# Redesigning an antibody Fv against a Tindallia Spo0A homolog

The target is a stage 0 sporulation protein A homolog from Tindallia, possibly a single domain of it.

Target sequence: MKILIVNDSRFETLVLETMLKELGLQTNSCDEYNAIEKARSEAPDLILVNLYMKEINGDVLIEKLKKVLPKGIYVLTSSNEKELRTKMKSKNVTTILKTPASKKDLKEMVKKVSTDYLSQ

Starting Fv, with VH and VL each numbered sequentially: VH: DVQLQESGPSLVKPSQTLSLTCSVTGDSDTDDIWSWIRKFPGNRLEYMGFVSETGNTLYNPSLKSRISITRDTSKNQYYLDLNSVTTEDTATYYCANYVLIYWGQGTLVTVSA VL: DIVLTQSPATLSVTPGNSVSLSCRASQSVGRSLHWYQQKSHESPRLLIKYAITRESGIPSRFSGSGSGTDFTLSINSVETEDFGMYFCQQSWGRVLTFGGGTKLEIK

Backbone model:
């Protein structure tokens, strides 16, 4: 499973990359400016998108990404649980993940979406 | 639910290595990355870096040639080594989880001839 | 590196009055800005995470606002236990940085 992290925070990106790679997952990252180009070139299976970013919010970016990778798994992340639950109602968001996340939280999220993905 | 405790010498001579231990007790299943932070005289805080469960590190570039953060998972202990110290390294040293919610009590290290 | 500038450096207040503390970032940190309290001989205590979210157990008289470069910590009706140092901290850049602090003291 290939994962693309889309986040404008360098620290949060590094932490997420570190944990996902320690789980044995092929992981790359970019900011919101490069997300569509990276999605085309790398064709990730799962895209982890931060909700609040400088240029475009993650829920809107996921709508655009889905036109390029319609079969991708889209996970929206934020520290704001209430806003995440509201955005989860969108058909474009596969699931949500509250941040800061533990390695355990990431493992559980990947397991959940991998089961659903295979059952399509 | 997590408790952190710093330990090590309170006095270190210039040019020596400052070595500290962070001991972690309690329920730690939410934290896999541990940080070191220091507070200088005059209340300036500096993030030093972290170590992950498998030993991956991030270091503040201002310290990169002098700092090493390591771990022993079997003991729930995390270590700070700061090489070639000067009097400017005199500070209170804290360990914390990566989100900086759980902090140790801090240990004052004085670097003096 | 992202510089956080806190003002004022010292703020004298009579208990019961309200205050606002400023933190300005040298570049946008989005909402990745956090507020800590540190009293004498204690470790820092997280008050507000991600600009506006109160940490569990923090009294409702503490609130945060702002995004991007300009952030405010507000304390309604300051109590005697609120005196001490207040720091902002950003988690957007590659390296975490702290502001220089604001000392809240009794008038």
């Amino acid at each position: 499973m290939k994962i693309l992290i889309v986040n404008d925070s360098r620290f949060e990106t590094l932490v997420l990359e570190t944990m996902l790679k320690e789980l044995g997952l092929q992981t790359n990252s970019c900011d919101e400016y490069n997300a569509i180009e990276k999605a085309r070139s790398e064709a990730p299976d799962l895209i982890l998108v931060n909700l609040y970013m400088k240029e475009i919010n993650g829920d809107v970016l996921i709508e655009k990404l889905k036109k390029v990778l319609p079969k991708g798994i889209y996970v929206l992340t934020s520290s704001n649980e209430k806003e995440l639950r509201t955005k989860m109602k969108s058909k474009n968001v596969t699931t949500i993940l509250k941040t800061p996340a533990s390695k355990k939280d990431l493992k559980e999220m990947v397991k959940k979406v991998s089961t659903d993905y295979l059952s399509q | 639910d997590v408790q952190l405790q710093e330990s090590g010498p309170s006095l270190v001579k210039p040019s020596q290595t400052l070595s500290l231990t962070c001991s972690v007790t309690g329920d730690s299943d939410t934290d896999d990355i541990w940080s070191w932070i220091r507070k200088f005289p005059g209340n300036r805080l500096e993030y030093m870096g972290f170590v992950s469960e498998t030993g991956n590190t991030l270091y503040n570039p201002s310290l990169k040639s002098r700092i090493s953060i390591t771990r022993d998972t079997s003991k729930n202990q995390y270590y700070l080594d700061l090489n070639s110290v000067t009097t400017e390294d005199t500070a209170t040293y804290y360990c914390a989880n990566y989100v900086l919610i759980y902090w140790g009590q801090g240990t004052l290290v004085t670097v003096s001839a | 590196d992202i510089v956080l500038t806190q003002s004022p450096a010292t703020l004298s207040v009579t208990p019961g009055n309200s205050v606002s503390l400023s933190c300005r970032a040298s570049q946008s940190v989005g909402r990745s800005l956090h507020w800590y309290q540190q009293k004498s001989h204690e470790s820092p205590r997280l008050l507000i995470k991600y600009a506006i979210t109160r940490e569990s157990g923090i009294p409702s008289r503490f609130s945060g606002s702002g995004s991007g470069t300009d952030f405010t910590l507000s304390i309604n009706s300051v109590e005697t236990e609120d005196f001490g140092m207040y720091f902002c901290q950003q988690s957007w850049g590659r390296v975490l940085t702290f502001g220089g602090g604001t000392k809240l003291e009794i008038k």

Nothing here rests on binding measurements; every structure and every effect is a prediction.

## CDR-H2 and CDR-L2

Round 1. Does VH N56T leave binding intact?

Result: Yes, predicted binding is essentially untouched. In CDR-H2, asparagine hydrogen-bonds to target E22, whereas threonine packs against target T18. The VH T54 backbone picks up a bond to E22, which may offset the loss. The parent sequence stays.

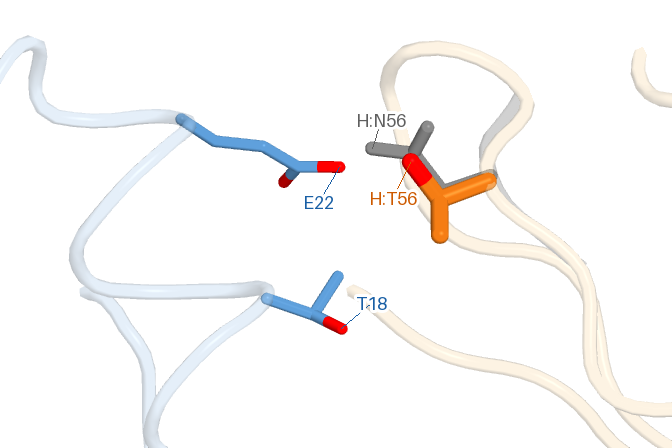
VH N56T beside target T18 and E22, with the old side chain gray, the new one orange and target residues blue. Here and below, any dashes link polar atoms that lie close in one sampled model; the discussion ignores those that don't recur across predictions.

Round 2. What is VL T53Q likely to do to binding?

Result: Likely enhance it. This CDR-L2 threonine has no steady contact with the target. Glutamine packs on target S79 and hydrogen-bonds to it, probably because its longer side chain brings an amide within reach. VL Q53 joins the parent sequence.

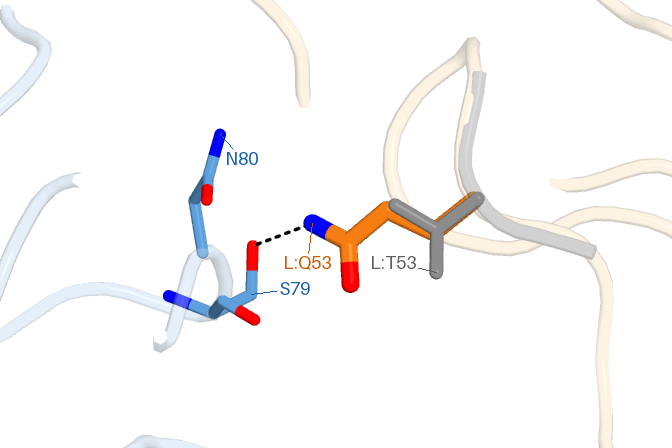
VL T53Q with target S79 and N80.

## CDR-H3 and the surrounding loops

Round 3. Is VH D29E/Y98H with VL L96F likely to make the binder stickier?

Result: No, likely far less sticky. In the parent sequence, D29 of CDR-H1 only grazes target K104. Y98 of CDR-H3 packs on target V15, M19 and P100 and hydrogen-bonds to the A101 backbone, while L96 of CDR-L3 rests on target F11. The variant cannot be placed reliably, so its contacts are unknown. It is dropped.

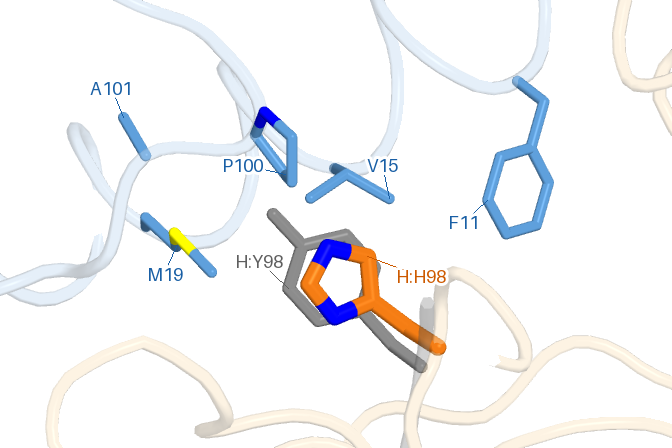
VH Y98H with target F11, V15, M19, P100 and A101.

Round 4. How would VH Y98I with VL R31Y/L96F change the interaction?

Result: It would weaken it greatly, the prediction says. Isoleucine lacks the ring and hydroxyl of VH Y98, and R31 of CDR-L1 is the residue that packs on target Y52. Again no trustworthy complex emerges. Both this round and the last alter VH Y98 and VL L96, without separating their effects. The parent sequence stands.

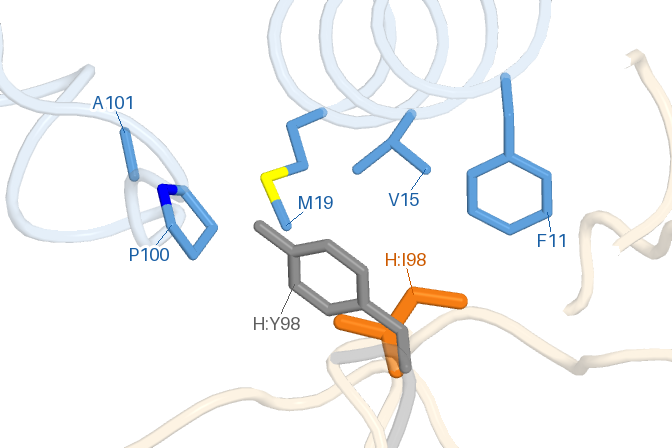
VH Y98I with target F11, V15, M19, P100 and A101.

Round 5. Does VH E53D/Y98F with VL R94F compromise binding?

Result: Yes, it is predicted to. E53 of CDR-H2 forms a salt bridge with target K103, despite lying near the like-charged E22, and the shorter aspartate holds no steady contact. VH F98 keeps target V15 and P100 but loses M19 and, lacking a hydroxyl, the A101 bond. In CDR-L3, F94 packs on target R10, which arginine only brushes. The lost polar contacts may outweigh that gain, and nothing is kept.

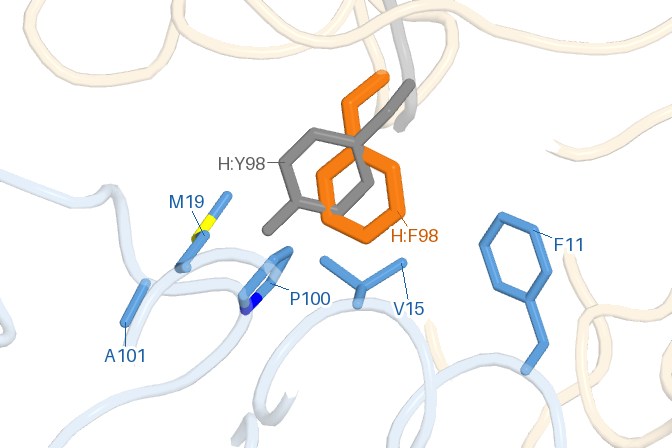
VH Y98F with target F11, V15, M19, P100 and A101.

## CDR-L3 and the heavy-chain loops along the target helix

Round 6. Does VH I33T/T54I with VL L96R loosen the hold on the target?

Result: Yes, the predicted hold is much reduced. I33 of CDR-H1 packs on target M19, T54 of CDR-H2 hydrogen-bonds to target E22, and VL L96 meets target F11. The replacements put polar groups at two hydrophobic contacts and remove a hydroxyl from a polar one. Any could be costly, but there is no dependable model of the complex to inspect. All are discarded.

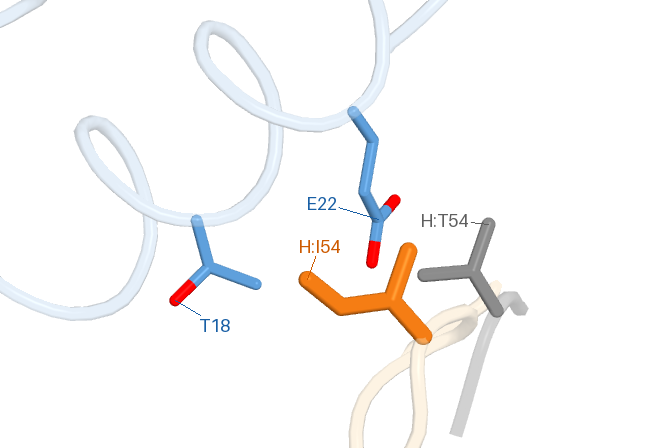
VH T54I with target T18 and E22.

Round 7. Does VL L96T leave binding intact?

Result: No, it severely impairs predicted binding. Threonine still packs on target F11, so the contacts alone do not explain the drop. A smaller, more polar side chain may cover that ring poorly. The bulkier phenylalanine and charged arginine also appear only in much poorer variants, which suggests a need for leucine's particular fit. Leucine stays.

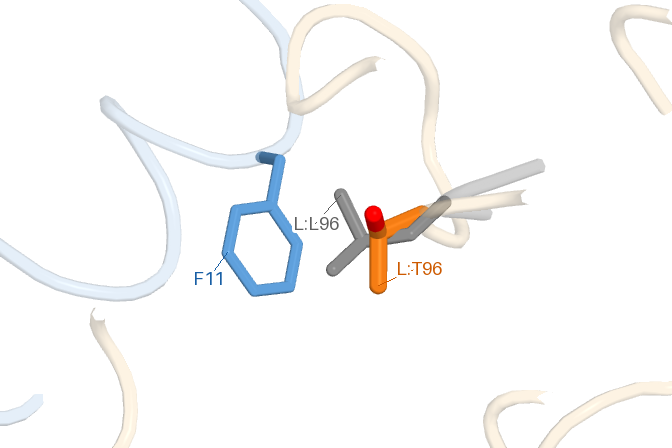
VL L96T with target F11.

Round 8. What is VH I33T/E53L with VL S91G likely to do to binding?

Result: Likely diminish it sharply. Threonine offers target M19 less hydrophobic surface, and leucine cannot form the salt bridge to target K103. S91 of CDR-L3 bonds to target S9 through its backbone, which glycine could make more flexible. The binding geometry is too uncertain to check these ideas, and the set is dropped.

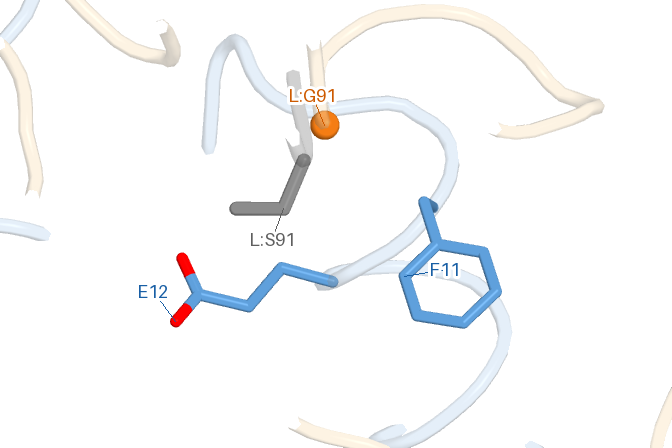
VL S91G with target F11 and E12.

Round 9. Is VH N56T likely to make the binder stickier, now that VL Q53 is present?

Result: No, likely unchanged. It again trades a hydrogen bond to target E22 for packing on T18, this time with no new backbone bond. The asparagine's bond seems replaceable, though the parent sequence keeps it.

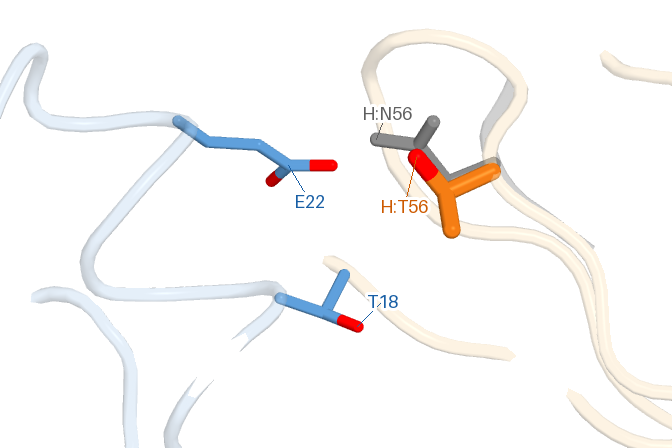
VH N56T with target T18 and E22.

Round 10. How would VH S52P change the interaction?

Result: It likely wouldn't change it. Proline packs on target T18, and both VH S52 and VH N56 lose their hydrogen bonds to target E22. However, the backbones of VH E53, T54 and G55 now bond to E22, so CDR-H2 seems to satisfy that carboxylate another way. Serine is retained.

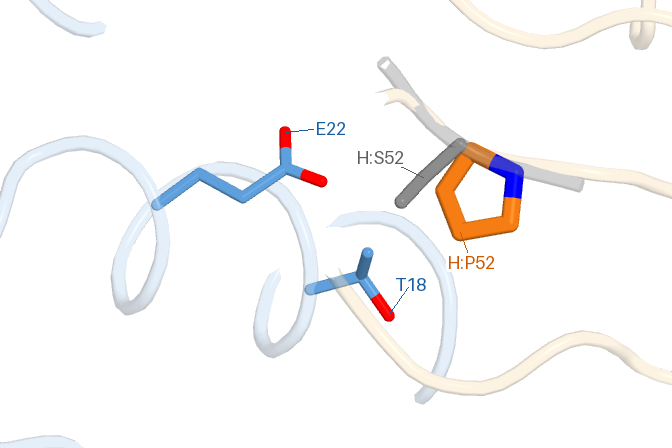
VH S52P with target T18 and E22.

Round 11. Does VH Y98M with VL R31F/S32R compromise binding?

Result: Yes, predicted binding suffers. VH M98 keeps target V15 and M19 but loses P100 and the A101 bond, and VH I33 slips off M19. VL F31 packs on target Y52 as arginine does. In CDR-L1, S32 has no steady contact, whereas R32 hydrogen-bonds to target N7, packs on S9 and E12, and forms salt bridges with D8 and E12. Even these gains do not carry the set, which is dropped.

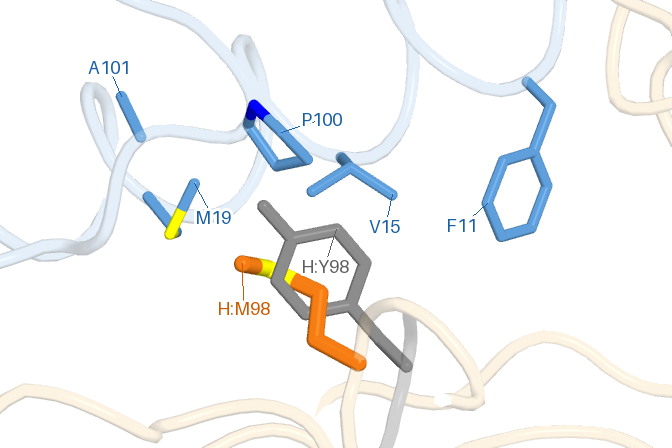
VH Y98M with target F11, V15, M19, P100 and A101.

Round 12. Does VH S52V loosen the hold on the target?

Result: Yes, the modelled hold is far weaker. Like proline, valine swaps the bond to target E22 for packing on T18, but no backbone bonds compensate. Further away, VH Y98 loses target P100 and VL W92 loses its backbone bond with target F11. The branched side chain may shift the whole fit. Serine stays.

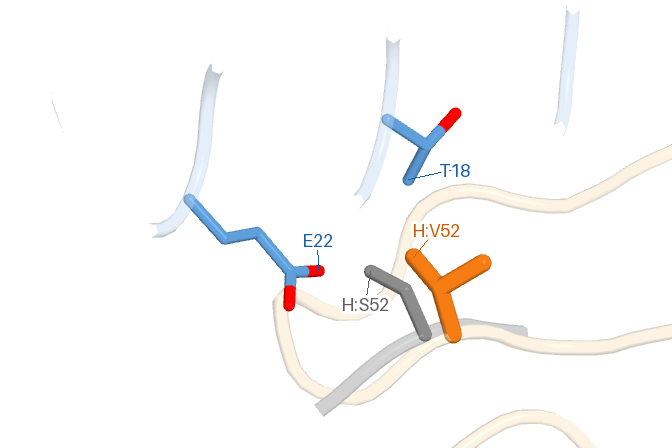
VH S52V with target T18 and E22.

## The light chain around target N7 to E12, and the heavy-chain rim

Round 13. Does VH I33P/V99I with VL W92Y leave binding intact?

Result: Yes, and it is predicted to improve it. VH P33 keeps the packing on target M19, and I99 of CDR-H3 keeps P100. In CDR-L3, Y92 retains tryptophan's packing on target D8 and S9 and its backbone bonds to S9 and R10, though not to F11. It also bonds to the D8 side chain instead of its backbone.

Elsewhere, VH D32 gains target S102 and the VH T54 backbone gains E22, while VH Y98 loses M19. No single replacement can take the credit, and all three enter the parent sequence.

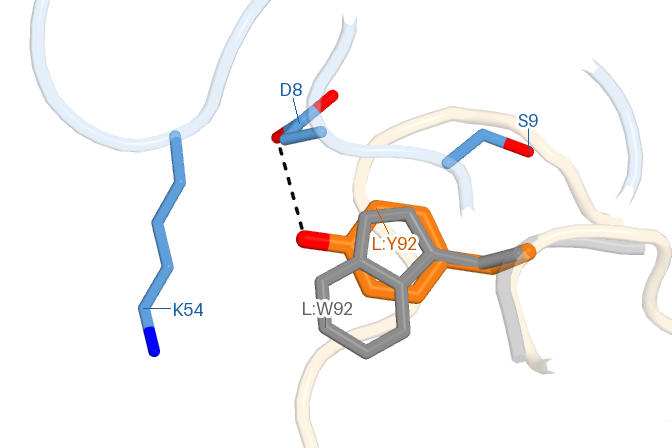
VL W92Y with target D8, S9 and K54.

Round 14. What is VL Y50L/Y92K/G93Q likely to do to binding?

Result: Likely diminish it. Y50 of CDR-L2 hydrogen-bonds to target E12 and packs on S79 and P100, whereas leucine only skims S79. VL K92 bonds to the target D8 and R10 backbones but loses the ring's packing on D8 and S9. VL Q93 lacks glycine's backbone bond with target F11. VL R94 gains target L14, probably too little to make up for two lost rings. The set is dropped.

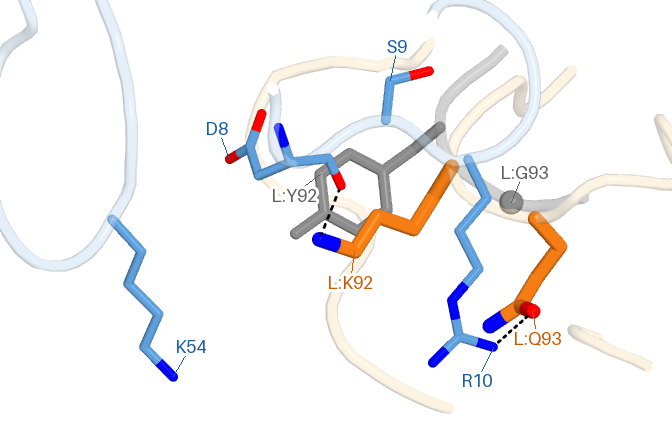
VL Y92K/G93Q with target D8, S9, R10 and K54.

Round 15. Is VL G93D likely to make the binder stickier?

Result: No, likely unchanged. Aspartate gives up the backbone bond with target F11 for a salt bridge with R10. VH Y98 also gains target F11, and VL Q53 gains N80. Exposed salt bridges compete with water, which may explain the even trade. Glycine remains.

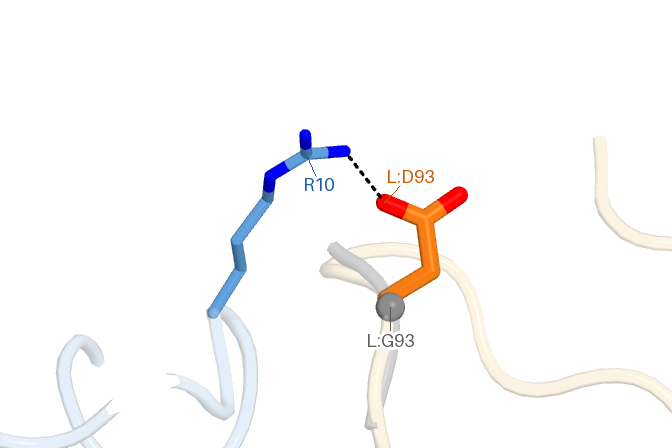
VL G93D with target R10.

Round 16. How would VH T54K with VL S32Y/R94I change the interaction?

Result: It would strengthen it, according to the prediction. VL S32 hardly reaches target E12, but tyrosine packs on D8, S9 and E12 and hydrogen-bonds to N7, D8 and N50. VL I94 removes a positive charge beside target R10 and packs on R10 and L14. VH K54 still packs on target E22, now bonding only to its backbone.

VL Y92 loses hydrogen bonds to target D8 and S9 but gains packing on target K54, while VL Y50 and Q53 add packing on E12 and N80. Filling a polar niche and easing repulsion both plausibly help, though neither is tested alone. All three are carried forward.

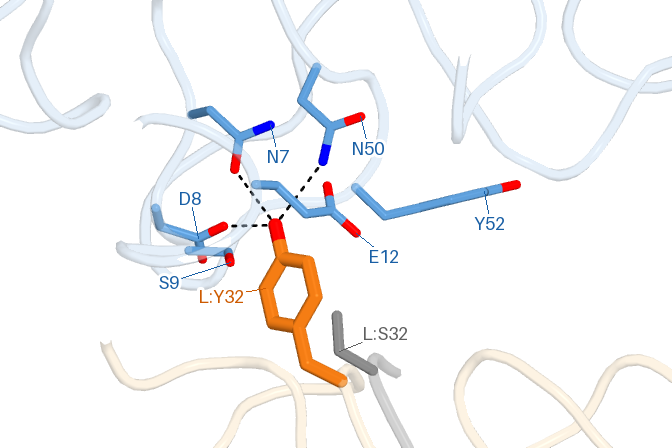
VL S32Y with target N7, D8, S9, E12, N50 and Y52.

Round 17. Does VH L58H with VL G93D/I94V compromise binding?

Result: No, it is predicted to match the parent sequence. In CDR-H2, H58 keeps target L14 but loses F11. The smaller VL V94 keeps target R10 but loses L14, and peripheral packing on T18 and N80 goes too. VL D93 again pairs with R10, and VL Y92 gains a backbone bond with F11, perhaps balancing the losses. Nothing is adopted.

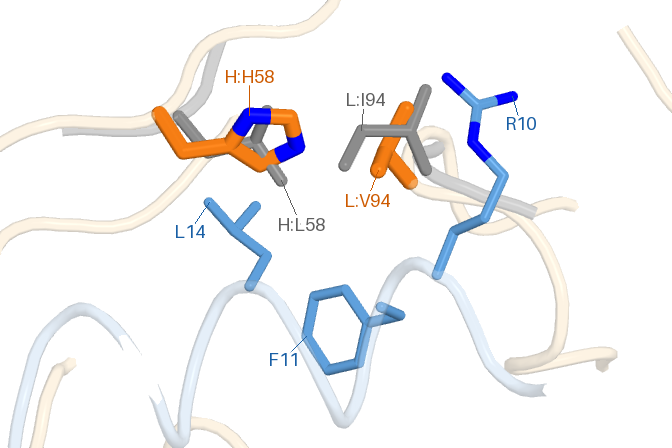
VL I94V and VH L58H with target R10, F11 and L14.

Round 18. Does VH D32T/S52A with VL Y50L loosen the hold on the target?

Result: Yes, the predicted hold is reduced. In CDR-H1, T32 keeps target S102 but loses the bond to the K103 backbone. VH A52 cannot hydrogen-bond to target E22, and VL L50 again gives up E12 and P100. VH Y98 and VL Q53 also lose packing on P100 and S79. A new bond from VH D31 to the target K104 backbone apparently falls short, and the parent sequence stays.

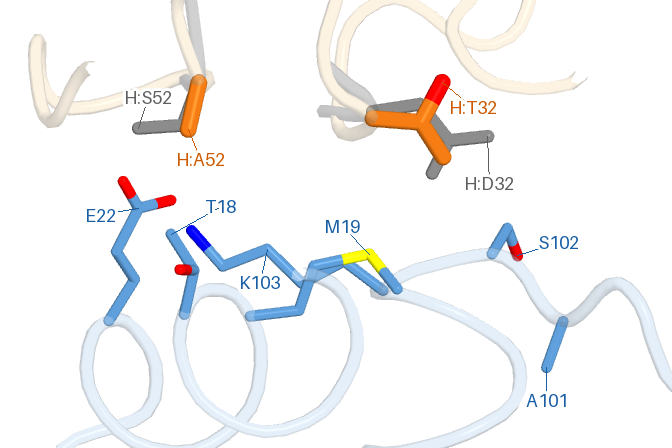
VH D32T/S52A with target T18, M19, E22, A101, S102 and K103.

## What this target wants from a binder

The best design comes from round 16 and carries VH I33P/T54K/V99I and VL S32Y/T53Q/W92Y/R94I. Its modelled interface is confident, and its predicted binding is far better than the start's.

Final sequence: VH: DVQLQESGPSLVKPSQTLSLTCSVTGDSDTDDPWSWIRKFPGNRLEYMGFVSEKGNTLYNPSLKSRISITRDTSKNQYYLDLNSVTTEDTATYYCANYILIYWGQGTLVTVSA VL: DIVLTQSPATLSVTPGNSVSLSCRASQSVGRYLHWYQQKSHESPRLLIKYAIQRESGIPSRFSGSGSGTDFTLSINSVETEDFGMYFCQQSYGIVLTFGGGTKLEIK

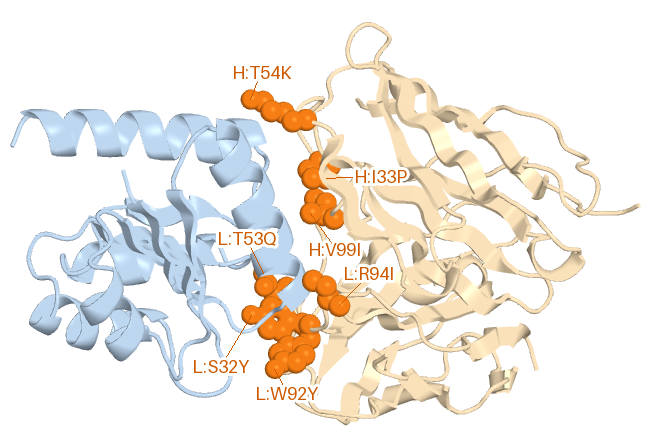
The final complex, with the target pale blue, the binder pale orange and side chains that differ from the start as orange spheres.

The predictions favor hydrophobic cover for target F11, L14, V15, M19 and P100, supplied by VH P33, F50, L58, Y98 and I99 and by VL I94 and L96. Leucine at VL 96 has the most direct support, since threonine alone is very costly.

Where packing meets polar groups, they favor tyrosine: VH 98 at the target A101 backbone, VL 50 at E12, VL 32 among N7, D8 and N50, and VL 92 over D8 and S9. Every variant lacking VH Y98 or VL Y50 fares worse, although each carries other replacements too.

At the edges, they favor glutamine at VL 53 to reach target S79 and hydrogen-bond donors in CDR-H2 around target E22, with serine or proline at VH 52. The best design also keeps the acidic VH D32 and E53 beside target K103.

The predictions argue against valine at VH 52, a polar residue at VL 96 and, more tentatively, a positive charge facing target R10. Extra salt bridges are no guarantee either, as the one from VL D93 brings no predicted net gain.